# Tuning a nanobody against a Solobacterium DUF3781 protein

The target is a DUF3781 domain-containing protein from Solobacterium; the sequence here may be just one domain of it. The site is largely helical, bordered by loops and strands, and mixes aromatic, aliphatic and charged side chains.

Target sequence: MNCSKYHWWGNDDDWKECIERYAKDVKEILSHNTKILKNETIEKFLLNIDNINVTSEGRIRIKESLNLNLEDVVEYCKNKISDKNCKISREGKNWICITDDIKILVNACSYMIVSAKKR

Starting nanobody: QVQLVESGGGLVQAGGSLRLSCAASGSDSLILAMGWYRQAPGKQREVVATSYFLGQTNYADSVKGRFTISRDNDKNTVDLQMNNLKPEDTADYYCRAFTSIRFRTFYSYWGQGTQVTVSS

The predicted pose of the binder on its target:
């Protein structure tokens, strides 16, 4: 691989295919070292999604709020946040993750689930 | 949404140098690549140089050895050092950024352009 592998010449319509190929290689490299990314990028948050957690008290509160029975709270929230339709933005110290049916707040420093509530 | 602000254009004598700079702002997205394009009067817009997130670069044949692109991923800036300028380098120069959301959705954004005029 070299610099010309990801580049389009003359035909601007080809830029998406080239950038998509580059993004796949970037994603693979970053999966092994997310410190390359700035702390505030959505991509870094998603690559580190396995770090999310919840306190014992938070687990009980969130199970009740979302009406969960047997589901693991962390895995449930992880799956919701990883969904392609989840809208992710930053407000202050928290990532705000909005799906069709729930809103999840995750502390950006600790990755602790602050809240998860039905919309 | 990314906004791009260019600077550094102007008038220069043939053989001279200019440095263009472009700063990207207003996005939580990963900027996968930033580059420079140019359009001379009566010509199609062409890619001049591209700098990629992990350090790869690419140059048009007409500028290789004379132009150097450099990128600062922390500041989201890209610079184009243009040396040994020729009258045929006269054009409007545009910054462009290519972004990703979740490595699945891709966008590009253009700057407003800055004029470079190389007099003989």
């Amino acid at each position: 691989m070299n610099c010309s592998k990801y580049h389009w010449w003359g035909n601007d319509d080809d830029w998406k295919e080239c950038i998509e190929r580059y993004a796949k290689d970037v994603k693979e490299i970053l999966s092994h070292n997310t410190k390359i990314l700035k702390n505030e990028t959505i991509e870094k948050f998603l690559l580190n999604i396995d770090n999310i957690n919840v306190t014992s008290e938070g687990r009980i509160r969130i199970k009740e709020s979302l009406n969960l029975n047997l589901e693991d709270v962390v895995e449930y929230c992880k799956n919701k946040i990883s969904d392609k339709n989840c809208k992710i933005s930053r407000e202050g110290k928290n990532w705000i993750c909005i799906t069709d049916d729930i809103k999840i707040l995750v502390n950006a420093c600790s990755y602790m689930i602050v809240s998860a509530k039905k919309r | 949404q990314v906004q791009l602000v260019e600077s550094g254009g102007g008038l220069v004598q043939a053989g001279g140098s200019l440095r263009l700079s472009c700063a990207a702002s207003g996005s939580d997205s990963l900027i996968l690549a930033m580059g420079w394009y140019r359009q001379a009067p009566g010509k199609q817009r062409e890619v001049v140089a591209t700098s990629y997130f992990l350090g790869q670069t690419n140059y048009a044949d007409s500028v290789k050895g004379r132009f150097t692109i450099s990128r600062d991923n922390d500041k989201n800036t890209v610079d184009l050092q243009m040396n040994n300028l020729k009258p045929e380098d006269t054009a409007d120069y545009y910054c462009r950024a290519f972004t990703s959301i979740r490595f699945r959705t891709f966008y590009s954004y253009w700057g407003q352009g800055t004029q470079v005029t190389v007099s003989s």

All structures and outcomes come from computational prediction, not from experiment. Each mutant is made from, and compared with, the best design so far, called the parent. Numbering runs sequentially along each chain, not by an antibody scheme, and residues belong to the nanobody unless identified as the target's.

## 1. p.Phe98Tyr

This CDR3 substitution is predicted to be neutral, so the parent stays. Either ring rests against target Trp8, Trp15 and Ile19, and the added hydroxyl finds no hydrogen-bond partner on the target.

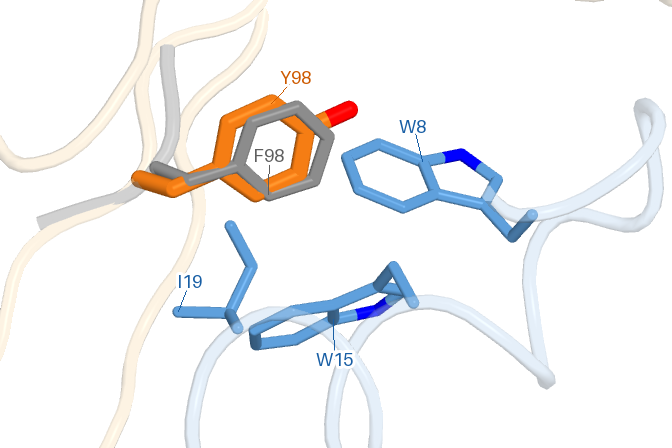
Substitution p.Phe98Tyr, with the old side chain gray, the new one orange, and target Trp8, Trp15 and Ile19 blue. In every panel, a dashed line is a polar contact in that particular model; the text goes by what most predictions agree on, which may be fewer bonds.

## 2. p.Tyr52Phe, p.Phe53Leu and p.Phe103Leu

Predicted affinity holds steady, and the parent is retained. In CDR2, Phe52 gives up hydrogen bonds to target Tyr6 and His7 but reaches target Trp8, while Leu53 loses target Ile36 and Leu37. In CDR3, Leu103 trades target Leu30 and Leu47 for Val26. New contacts may offset the losses.

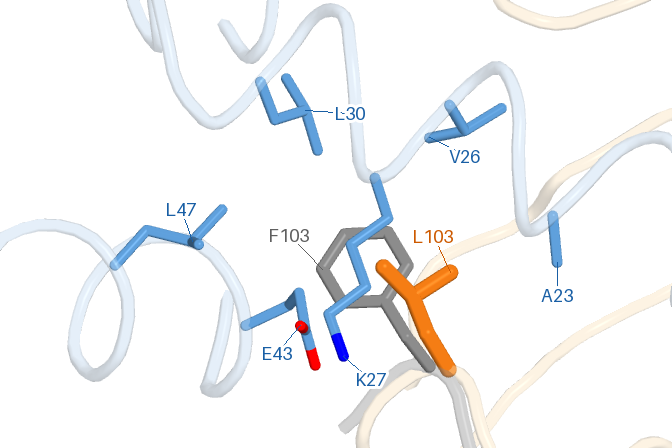
Substitution p.Phe103Leu with target Val26, Leu30 and Leu47.

## 3. p.Phe106Ser

Predicted affinity rises, and this CDR3 mutant becomes the parent. Phe106 lay against target Trp15, Ile19, Glu20 and Ala23; serine touches only the tryptophan. Elsewhere, framework Asp74 gains a salt bridge to target Lys38. Removing bulk may let the nanobody settle better against the helix.

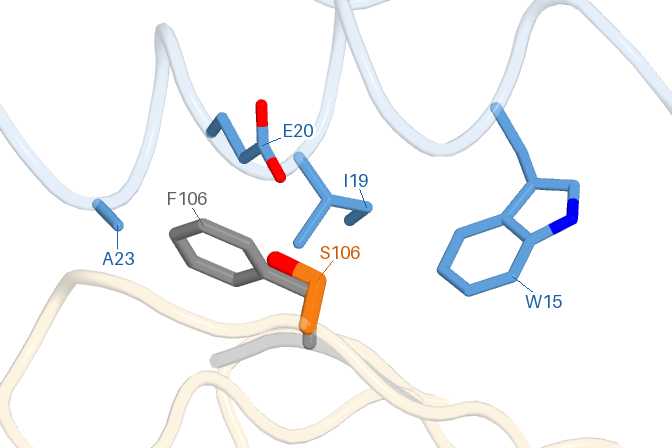
Substitution p.Phe106Ser beside target Trp15, Ile19, Glu20 and Ala23.

## 4. p.Asn58Asp

This CDR2 substitution is computed to be unfavorable and is dropped. Asn58 contacts target His7 and Trp9, whereas aspartate keeps only the histidine. The two side chains are similar in shape, which suggests that negative charge suits this aromatic loop poorly.

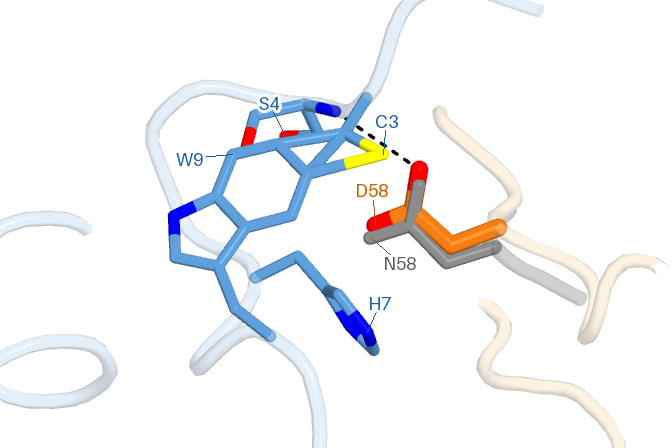
Substitution p.Asn58Asp near target His7 and Trp9.

## 5. p.Ile101Tyr

Tyrosine at this CDR3 position is predicted to be beneficial and is carried forward. Ile101 only grazed target Glu43. Tyr101 leans on target Ile42 and hydrogen-bonds to the target backbone at Cys86 and Ile88, so its longer reach and polar tip probably put an idle position to work.

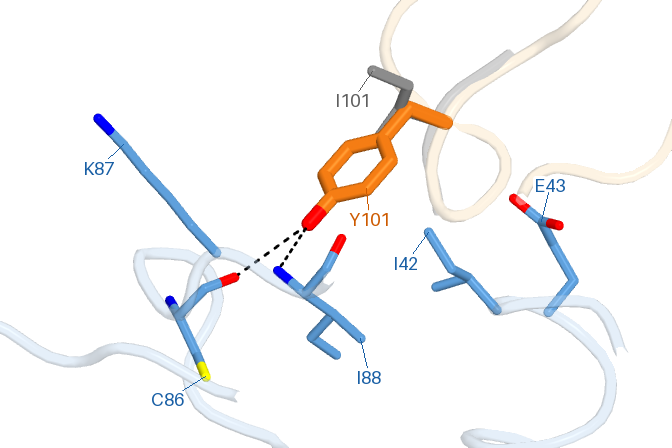
Substitution p.Ile101Tyr with target Ile42, Cys86 and Ile88.

## 6. p.Ser29Gly, p.Leu54Thr and p.Tyr101Leu

Predicted affinity falls sharply, and none is kept. Leu101 has no stable contact, undoing the previous gain. In CDR2, Thr54 adds a hydrogen bond to target Tyr22 but loses the hydrophobic target residues Val26 and Ile29. Position 29 in CDR1 has little contact either way. The three effects cannot be separated.

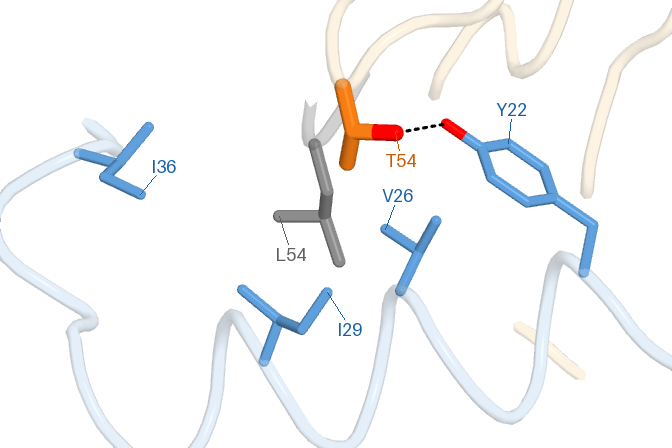
Substitution p.Leu54Thr among target Tyr22, Val26 and Ile29.

## 7. p.Arg104Glu

This CDR3 charge reversal is predicted to be neutral and is not adopted. Arg104 sits near the like charge of target Lys27 and touches target Lys84. Glutamate removes that repulsion but hardly reaches the target, so the effects may cancel.

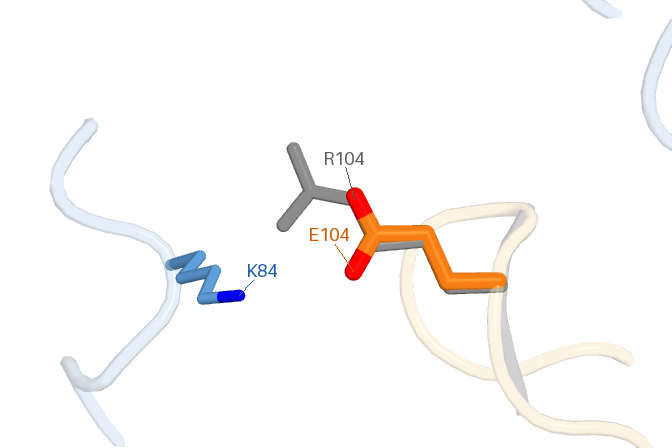
Substitution p.Arg104Glu beside target Lys84.

## 8. p.Phe103Lys

Lysine is predicted to be strongly deleterious, so phenylalanine stays. The ring lies among target Ala23, Lys27, Leu30, Glu43 and Leu47. Burying a charge there is plausibly costly, but the mutant cannot be placed reliably on the target, leaving its contacts unknown.

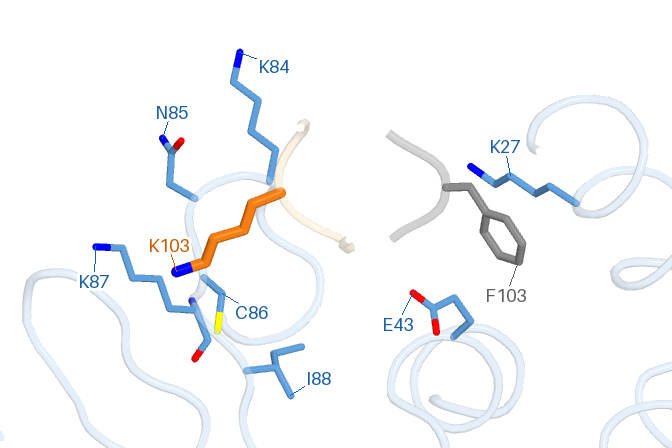
Substitution p.Phe103Lys, overlaid on the parent's pose, with target Lys27, Glu43 and Lys84.

## 9. p.Phe53Leu, p.Arg96Gln and p.Phe103Leu

The combination is computed to be highly unfavorable and is discarded. In CDR3, Gln96 forfeits arginine's salt bridge to target Asp12 and its packing against target Trp15. Both leucines also shed contacts, but they were tolerated in mutant 2. That points to position 96, although the backgrounds differ.

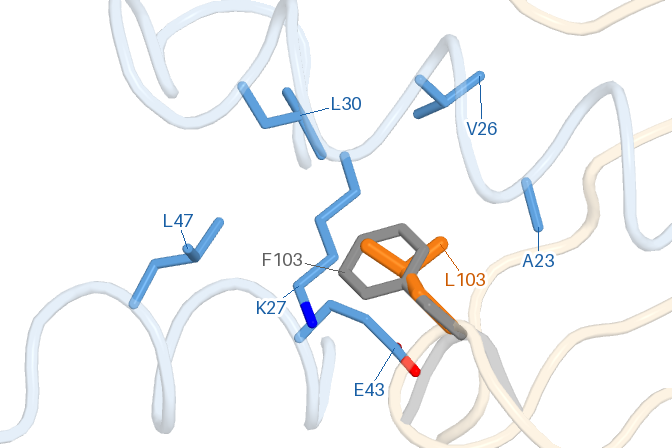
Substitution p.Phe103Leu among target Ala23, Lys27, Glu43 and Leu47.

## 10. p.Gln56Tyr

Predicted affinity is essentially unchanged, and the parent stands. This CDR2 position exchanges a hydrogen bond and packing with target Tyr22 for aromatic contact with target Tyr6, apparently an even trade.

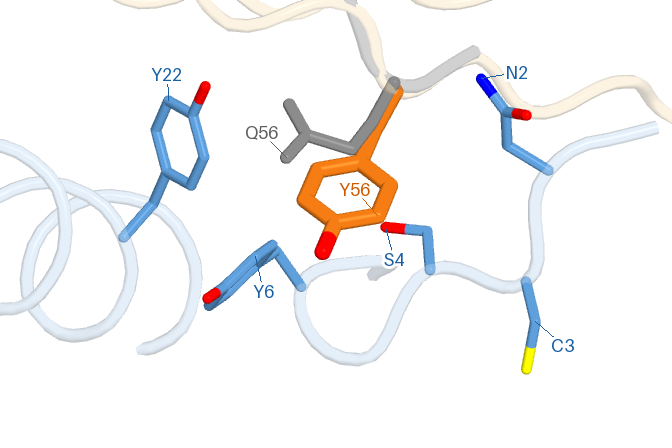
Substitution p.Gln56Tyr with target Tyr6 and Tyr22.

## 11. p.Ser106Thr

With threonine, predicted affinity falls, so serine remains. The larger side chain keeps target Trp15 and adds target Ile19 and Glu20, both of which Phe106 also touched. Since both larger residues fare worse than serine, these extra contacts may represent crowding.

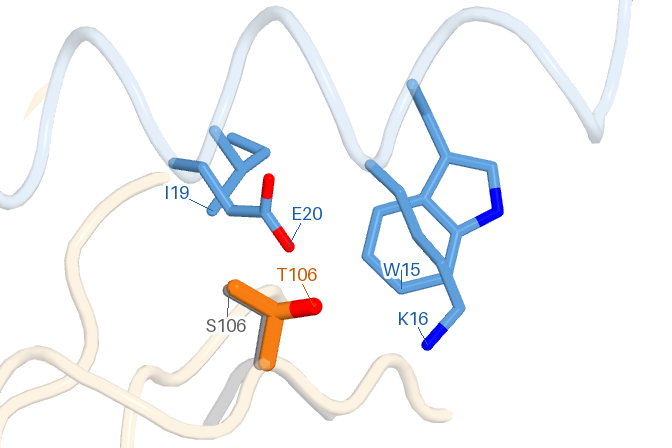
Substitution p.Ser106Thr beside target Trp15, Ile19 and Glu20.

## 12. p.Leu32Phe, p.Phe53Val and p.Gln56Tyr

Together these are computed to be favorable, and all three enter the parent. In CDR1, Phe32 covers target Tyr22, Ala23 and Val26 as leucine did, perhaps more fully. Val53 keeps target Leu37 and swaps packing against target Ile36 for Tyr22. Tyr56 again shifts to target Tyr6. Because it was neutral alone, the gain probably involves one or both of the others.

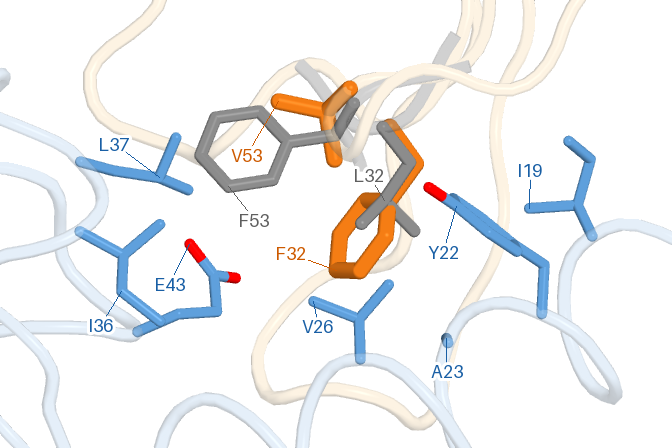
Substitutions p.Leu32Phe and p.Phe53Val with target Tyr22, Ala23, Val26 and Leu37.

## 13. p.Phe98Val, p.Arg102His and p.Ser108Ile

Predicted affinity falls steeply, and this CDR3 mutant is set aside. Val98 and Ile108 keep their predecessors' partners. His102 still touches target Leu46 and Lys84 but loses arginine's hydrogen bonds to the target backbone at Ser82, Asp83 and Cys86. That loss is a likely contributor, though the smaller Val98 could also matter.

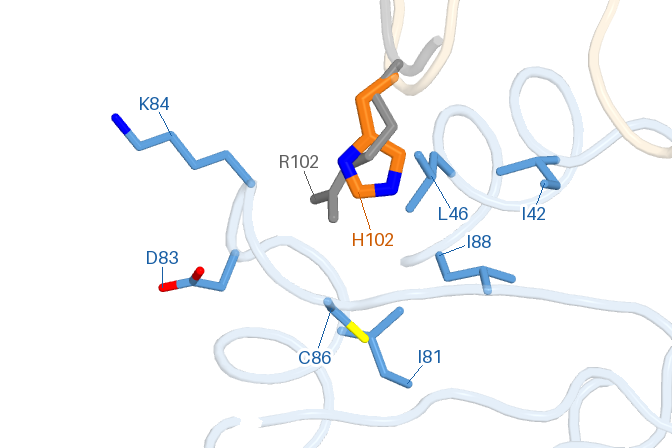
Substitution p.Arg102His near target Leu46, Asp83, Lys84 and Cys86.

## 14. p.Phe98Arg

Arginine is predicted to be severely deleterious and is rejected. It forms a salt bridge with target Asp12 and keeps target Ile19, but loses target Trp8 and Trp15. Framework Tyr37 also loses its hydrogen bond to target Trp8. As tyrosine was tolerated here, aromatic packing seems worth more than another charge pair.

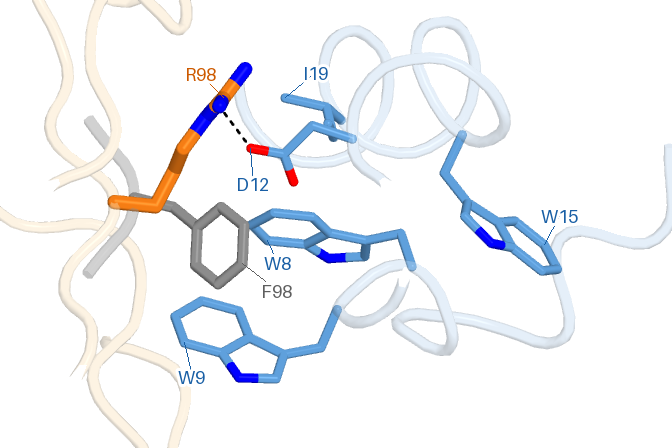
Substitution p.Phe98Arg among target Trp8, Asp12, Trp15 and Ile19.

## 15. p.Asp28Gln, p.Leu54Gln and p.Asn58Tyr

This set is computed to be very unfavorable, leaving the parent in place. In CDR1, Gln28 preserves aspartate's contacts with target Ile42 and Arg90. Tyr58 touches target His7 but no longer hydrogen-bonds to it. Gln54 gives up target Val26, Ile29 and Leu37, hinting, as in mutant 6, that this patch prefers a nonpolar partner.

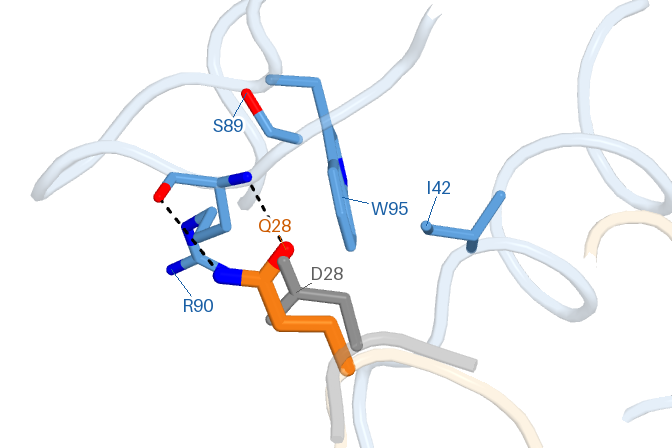
Substitution p.Asp28Gln with target Ile42, Arg90 and Trp95.

## 16. p.Ala33Asp, p.Leu54Met and p.Arg102His

A large fall in predicted affinity rules this mutant out. Its modelled placement is too uncertain for contacts to explain the result. Asp33 in CDR1 might put a charge near target Ile19, and His102 might again lose backbone hydrogen bonds; the effect of Met54 is unknown.

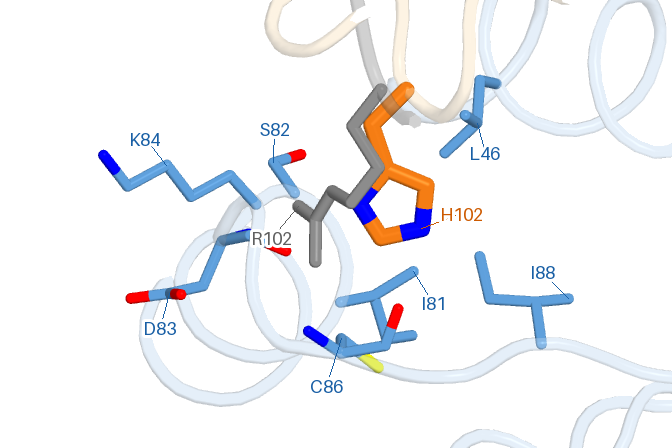
Substitution p.Arg102His with target Ser82, Asp83 and Cys86.

## 17. p.Tyr56Gln, p.Asn58Glu and p.Tyr101Ile

These substitutions are predicted to be strongly deleterious together and are not kept. Gln56 trades target Tyr6 for its former hydrogen bond to target Tyr22. Glu58 leaves target His7, and Ile101 loses target Ile42 and Ile88. Mutants 4 and 5 suggest that both the acid at 58 and the loss of Tyr101 contribute.

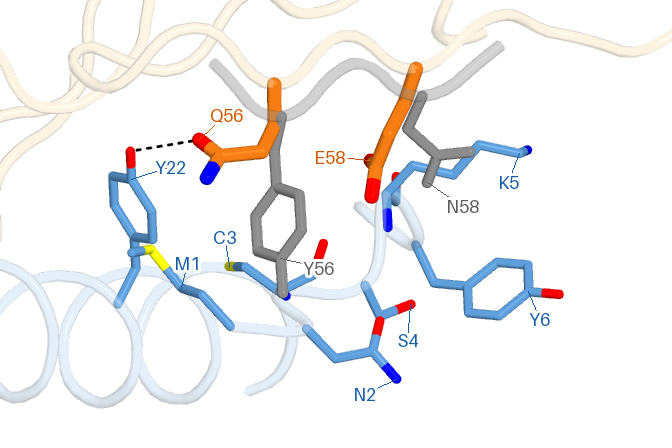
Substitutions p.Asn58Glu and p.Tyr56Gln near target Cys3, Lys5, Tyr6 and Tyr22.

## The resulting design

Mutant 12 is the overall best, with a confidently modelled interface and predicted affinity far above that of the start. It carries p.Leu32Phe, p.Phe53Val, p.Gln56Tyr, p.Ile101Tyr and p.Phe106Ser.

Final nanobody: QVQLVESGGGLVQAGGSLRLSCAASGSDSLIFAMGWYRQAPGKQREVVATSYVLGYTNYADSVKGRFTISRDNDKNTVDLQMNNLKPEDTADYYCRAFTSYRFRTSYSYWGQGTQVTVSS

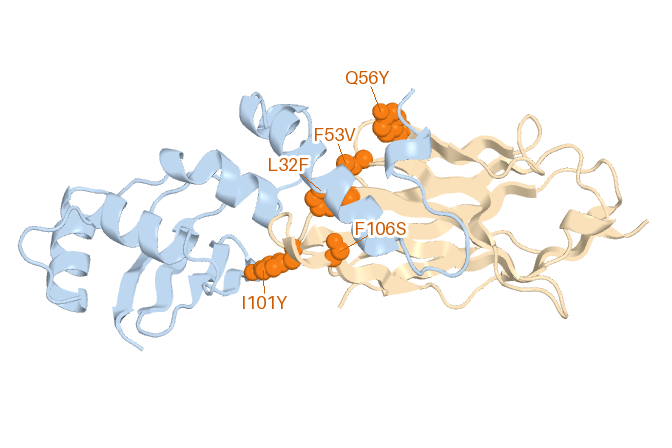
The final complex, with the target pale blue, the nanobody pale orange, and side chains that differ from the start as orange spheres.

## What this target wants from a binder

The predictions favor hydrophobic cover for the helices and neighboring loop. That means an aromatic ring at 98 against target Trp8 and Trp15, and nonpolar side chains at 32, 53, 54 and 103 over the surface around target Tyr22, Val26 and Leu47. The evidence for 32, 53 and 54 comes only from combined substitutions.

Around this core, they favor specific polar contacts: Tyr101 reaching the target backbone and uncharged Asn58 beside target His7. Arg96, paired with target Asp12, and Arg102, bonded to the target backbone, also appear worth keeping, though neither was changed alone. Position 106 does best with a small serine, while 56 and 104 each tolerate the alternative tried.

The predictions argue against positive charge at 98 or 103, an acid at 58, extra bulk at 106 and, more tentatively, polar side chains at 54. An added contact or salt bridge does not by itself raise predicted affinity.